# Designing a nanobody against a bacterial N-acetyltransferase domain-containing protein

Target sequence: MIRRVELQDAKAIAAIYNEYVIHSVVTFDIEPVREEDMRGRIAGISAHYPYFVCESDGKVVGYCYAHPWKQRVAYGHTLETTVYLLPDCVGKGMGTQLMMRLIEECRREGYHALIACLTEPNEDSTSLHTKLGFQKVSHFKEVGLKFGRWLDVSDYELIL

Starting nanobody: EVQLVESGGGLVQPGRSLTLSCAASGFTLSDYVMGWYRQAPGKQRELVAAIYSRGTYYADSVKGRFTISRDNAKNSIYLQMNSLRPEDTALYYCAAANLRRGFRLYWGQGTQVTVSS

Here is the predicted structure of the unmutated complex.
């Protein structure tokens, strides 16, 4: 089930994010995020921008949101998107459901473009975004460093 | 070296107003979710208000009485607190949450607000 985020989701959302902080390079964060920190971030973003969660068996198992890609007025119709799922829930169509709901809302609200920023390699996320019609528009070599590894980042774009 | 410095706290009578300020250095405010939190004695810290881009959030307990605002030229946020009640007594914290690749939260040291007769 896809629904709008509520602030009590902060615990579950932080738990999902922290799996990737601790065990992956898909986020450049290196320290786990506390629930109260995630609560403030959720409150700020969701006050004006789309933010959805995926529930399965009464548990929040994934989330997605959009926020301004850049702050200057000329960029005002372009959002950056983010999607995360519990690792055990990846590859089961839940990411597609989340992102389709997000894309629908962004289109309805009159936004023109969506940008997803992905650490390479990330086959699951690349496949998801490509299936949804995003196209790769950039590749930055060795712009991040985590676990002693230099990491590439690519941007994917969807025109709405 | 990100820093957040709160000011404007004090002792006030119920029904009166205060304005809290939070000056930020080491980053550009508009790139962050900015927020005010408070912690009363013996209670958990709670989110009071947040501001990001065109959006603002208020906790139900302060909605209609408190207003968060941002001044990008001064790299500062404010909390206008009107119609103060004894239950608003708390240590008030400014916070900044990064949205770029990674999540990082910065906290100020807090400013005390005491509402009593």

The site spans helices, strands and loops of the target. The starting nanobody's CDR2 loop lies against target G44, I45, Y49 and H67, its CDR3 reaches target Y17, F28, D37 and R41, and its framework touches target R39 and G40. All structures and binding effects here come from computation, not experiment, and may be mistaken.

## 1. R100D

Q: What does reversing a CDR3 charge with R100D do?

A: It is predicted to destabilize the complex greatly. Binder R100 has no steady partner, and the mutant cannot be placed reliably, so the contacts do not explain the loss.

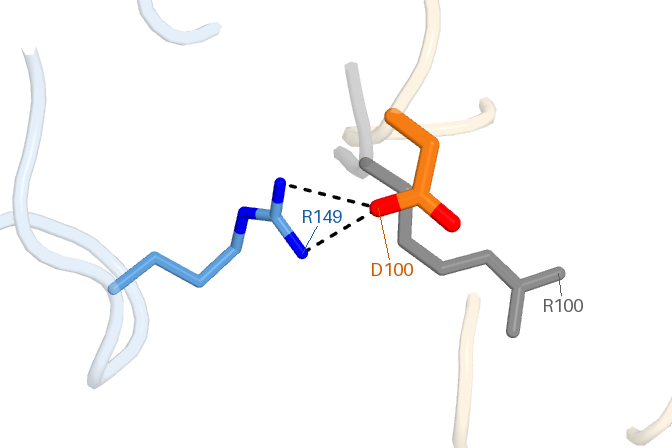
R100D near target R149, with the old binder overlaid on the new pose (old side chain gray, new orange, target residues blue). In every panel, a dashed line is a polar contact in that particular model; some don't hold up in repeat predictions, and the text doesn't count them.

## 2. S53N, N98S, R101P

Q: How does S53N in CDR2 fare with N98S and R101P in CDR3?

A: Predicted affinity is much lower, and the pose is uncertain. Originally, binder S53 hydrogen-bonds to target Y49, binder N98 grazes target R41, and binder R101 hydrogen-bonds to target V26, C117 and T119. Proline cannot donate such bonds, though no single mutation can be blamed.

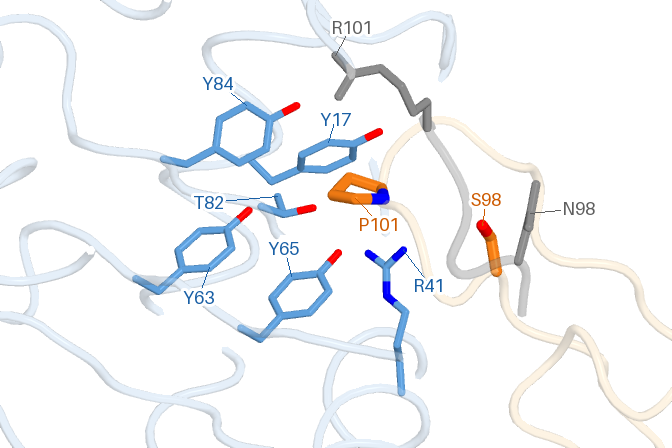
R101P and N98S near target Y17, R41 and Y84, with the old binder overlaid on the new pose.

## 3. R54G, T56P

Q: What happens when CDR2 takes R54G and T56P?

A: The mutant ranks far lower than the start and has no dependable pose. Binder R54 normally rests on target H48, while binder T56 brushes target A47. Losing the arginine side chain or altering the loop's flexibility could be responsible.

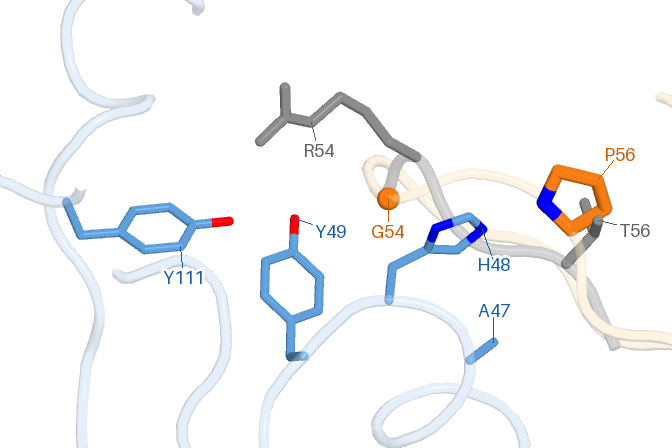
R54G and T56P beside target A47, H48 and Y49.

## 4. S53N, R54E, F103A

Q: What about S53N and R54E in CDR2, plus F103A in CDR3?

A: The set is predicted to be deleterious, leaving the pose unresolved. The CDR2 mutations alter residues touching target Y49 and H48, and alanine removes a ring that lies against target Y17, V33, D37 and R41. Their effects cannot be separated.

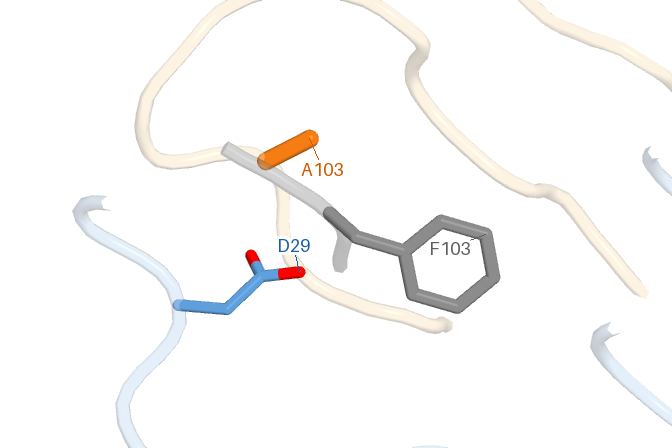
F103A near target D29, with the old binder superimposed on the new pose.

## 5. R101P, F103A

Q: How does CDR3 respond to R101P paired with F103A?

A: The modelled interface deteriorates sharply, and no trustworthy pose emerges. The binder gives up both the arginine reaching target F28 and C117 and the ring against target Y17 and R41, perhaps leaving the loop unanchored.

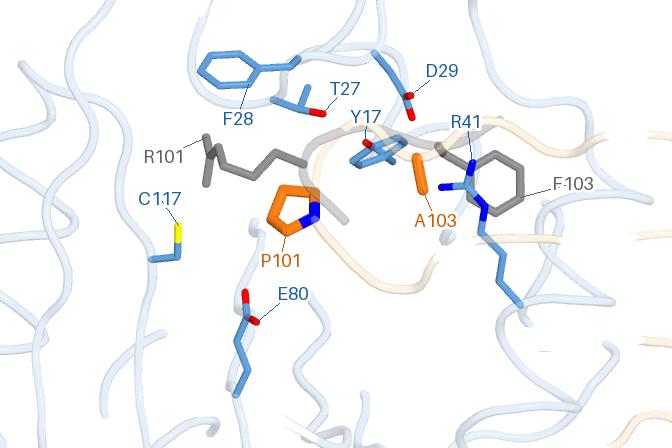
R101P and F103A among target Y17, F28, R41 and C117.

## 6. L99P

Q: What does L99P do on its own in CDR3?

A: Predicted affinity is far lower, with no clear placement. Binder L99 nestles against target R41, I45 and H67. Proline is shorter and restricts the backbone, which may not suit the loop as it stands.

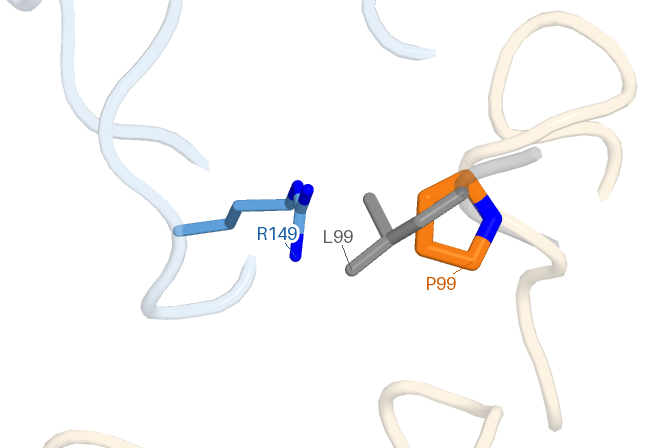
L99P near target R149, with the old binder overlaid on the new pose.

## 7. V33T, R54Y, G102N

Q: What follows from one mutation per CDR: V33T, R54Y and G102N?

A: This mutant ranks far lower, so the start remains the best design so far. There, binder V33 touches target R41, binder R54 touches target H48, and binder G102 skims target T27, F28 and D29. Asparagine might crowd that loop, but without a reliable pose the cause stays open.

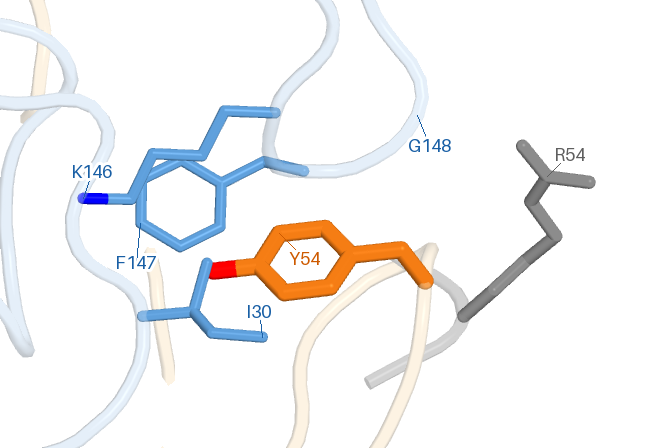
R54Y near target I30, K146 and F147, with the old binder superimposed on the new pose.

## 8. S53N, L99P, R101P

Q: What happens when S53N in CDR2 joins L99P and R101P in CDR3?

A: Together they are predicted to stabilize the complex greatly, and all three carry forward. Binder N53 keeps the hydrogen bond to target Y49. Binder P99 still contacts target I45 and H67 and adds a backbone hydrogen bond to target Y65. Binder P101 trades the arginine's partners for target Y17, T82 and Y84, whose tyrosines suit a proline ring.

Binder R100 now meets target E80, and the backbone of binder G102 bonds to target Y17, while binder F103 loses packing against target Y17 and R41. Each mutation has appeared in a lower-ranking mutant, which suggests that they cooperate, perhaps because the two prolines jointly reshape CDR3.

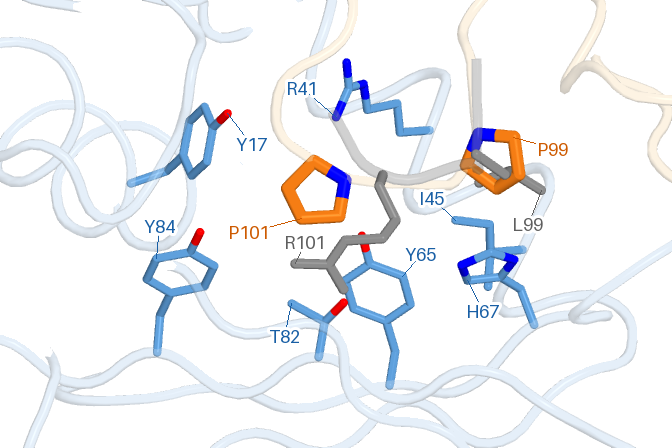
L99P and R101P among target Y17, I45, Y65, H67 and Y84, with the old binder overlaid on the new pose.

## 9. A97L, F103G

Q: How do A97L and F103G affect this new CDR3?

A: The modelled interface improves, and both are kept. Binder A97 only grazes target R41, whereas leucine reaches target G40, a helix glycine that leaves room for a larger neighbour. Binder G103 loses the backbone hydrogen bonds that F103 makes to target D29 and R41. Added packing or a more relaxed loop could explain the gain.

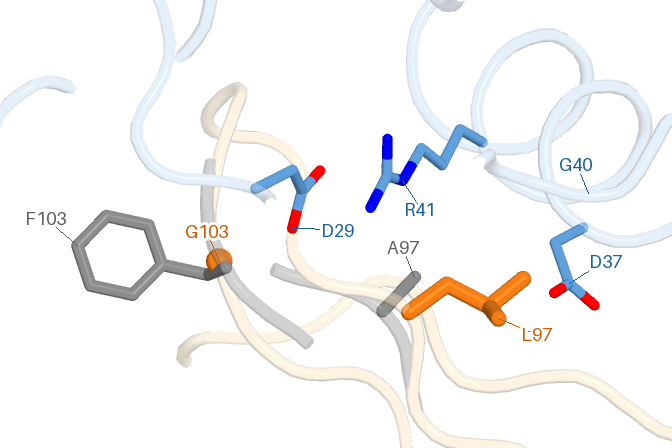
A97L and F103G beside target D29, D37, G40 and R41.

## 10. R100D

Q: What does R100D do in the remodelled CDR3?

A: Predicted affinity is lower than for the best design so far. Binder R100 now forms a salt bridge with target E80. Aspartate gains a hydrogen bond to target H67 but puts a negative charge beside that glutamate, probably replacing attraction with repulsion.

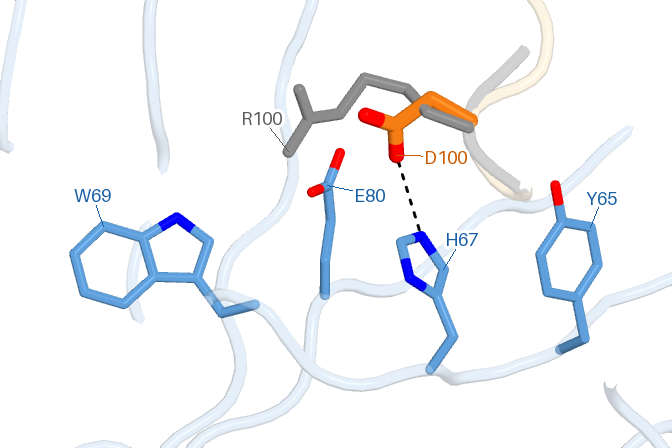
R100D among target Y65, H67, W69 and E80.

## 11. N53S, Y57L, P101Y

Q: How do N53S and Y57L in CDR2 fare with P101Y in CDR3?

A: They are predicted to be strongly deleterious. The pose shifts: binder residue 53 moves from target Y49 to Q71, binder residue 57 from target L7 and A43 to A47, and binder residue 101 from target Y17, T82 and Y84 to F28. Tyrosine may be too bulky for the proline's niche, although any of the three could drive the shift.

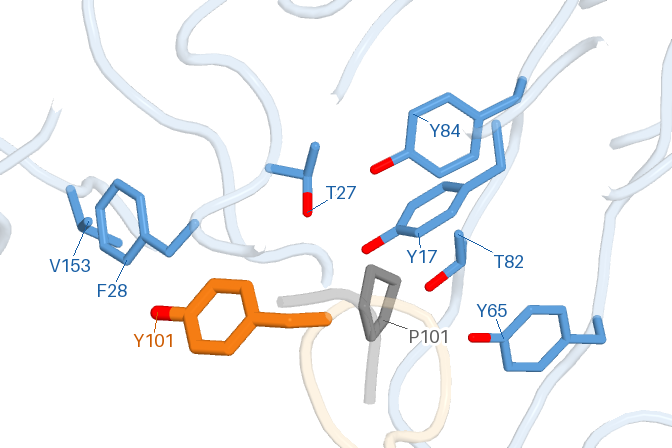
P101Y among target Y17, F28, T82 and Y84.

## 12. P99I

Q: What does P99I do in CDR3?

A: The mutant ranks far lower. Isoleucine keeps the same contacts with target I45, Y65 and H67, but binder P101 loses target T82 and binder G102 loses its bond to target Y17. New contacts elsewhere do not compensate. In this loop, the proline probably matters by positioning its neighbours.

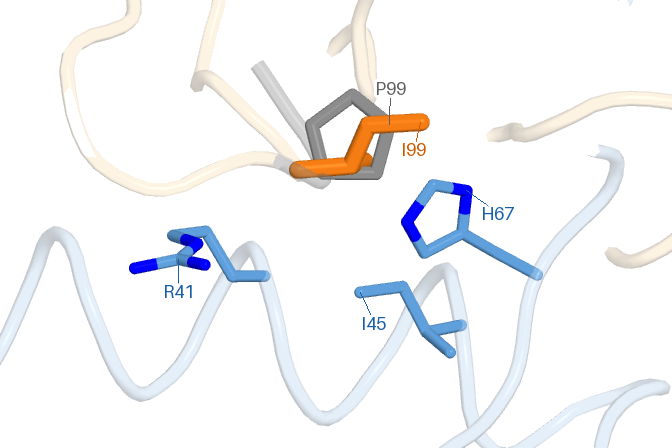
P99I beside target R41, I45 and H67.

## 13. V33W, G102P

Q: What about V33W in CDR1 with G102P in CDR3?

A: The pair is predicted to destabilize the complex severely, and no convincing pose is found. Binder V33 sits against target G44, where tryptophan may not fit. Binder G102 bonds through its backbone to target Y17 and D29, which proline, rigid and lacking an amide hydrogen, could disrupt.

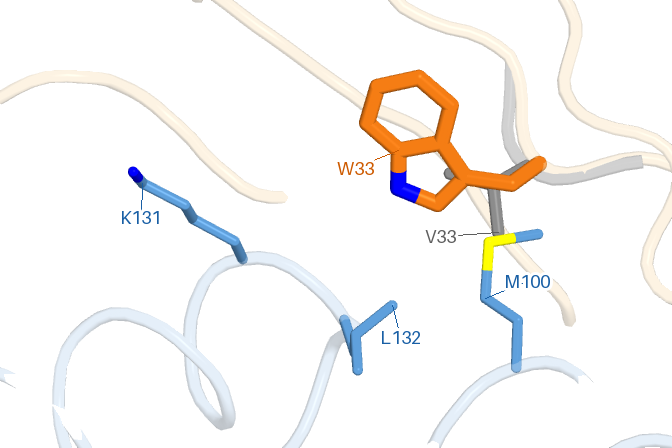
V33W near target M100, K131 and L132, with the old binder overlaid on the new pose.

## 14. L105P

Q: What does L105P do near the end of CDR3?

A: It is predicted to be beneficial and is retained. Proline contacts target D37 just as leucine does, and the gains appear elsewhere. Binder framework residue R45 forms a salt bridge with target E36, binder W107 leans on the same glutamate, and binder P101 adds a backbone hydrogen bond to target Y17. A stiffer loop base may seat the nanobody better.

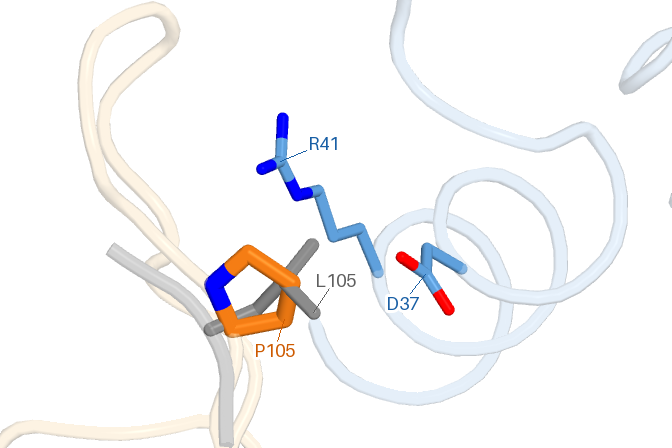
L105P beside target D37 and R41.

## 15. R100D, G103A

Q: How does R100D fare alongside G103A in CDR3?

A: The modelled interface deteriorates, so neither is kept. Binder R100 touches target H67, bonds to the backbone of target W69 and pairs with target E80, whereas aspartate just sits near a like charge. Binder A103 loses the glycine's backbone bond to target R41, and binder P101 slips off target T82 and Y84. Mutant 10 suggests that the charge reversal contributes.

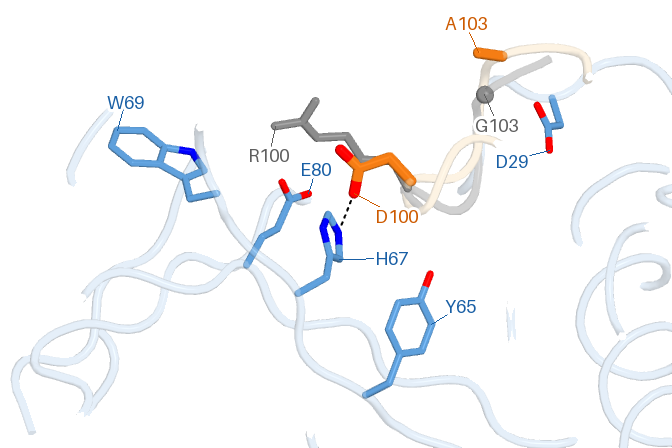
R100D and G103A among target D29, H67, W69 and E80.

## The best design

Mutant 14 is the best overall. It carries S53N, A97L, L99P, R101P, F103G and L105P, ranks far higher than the start, and has a confidently predicted interface.

Final nanobody: EVQLVESGGGLVQPGRSLTLSCAASGFTLSDYVMGWYRQAPGKQRELVAAIYNRGTYYADSVKGRFTISRDNAKNSIYLQMNSLRPEDTALYYCAALNPRPGGRPYWGQGTQVTVSS

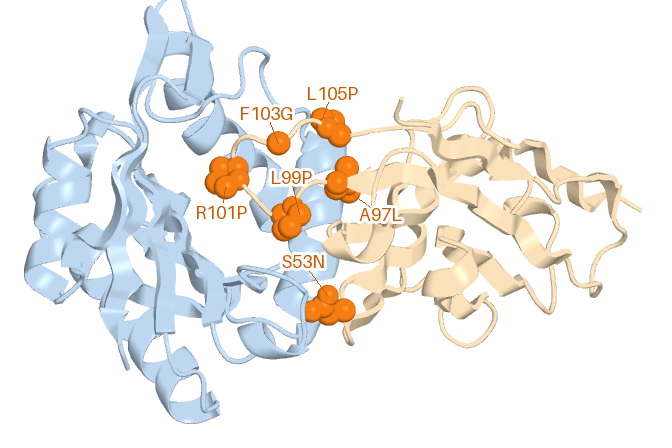
The final complex, with the target pale blue, the binder pale orange and the side chains that differ from the start as orange spheres.

## What this target wants from a binder

The predictions favor a CDR3 with prolines at both 99 and 101, the first against target I45 and H67, the second against target Y17, T82 and Y84. Between them, they favor a positive side chain, binder R100, facing target E80. Binder glycines 102 and 103 offer backbone hydrogen bonds to target Y17 and R41, while the binder's nonpolar L97 and P105 cover the target helix around D37.

In the modelled CDR2, aromatic Y52 lies on target I45 and H67, polar N53 bonds to target Y49, and aromatic Y57 covers target L7 and A43. The binder's framework Y37, R45 and W107 gather around target E36.

The predictions argue against aspartate at binder position 100 and against having only one of the prolines at 99 and 101. Bulky aromatics at 33 or 101 and replacements for G102 also look unfavorable, though that evidence comes only from combined mutations.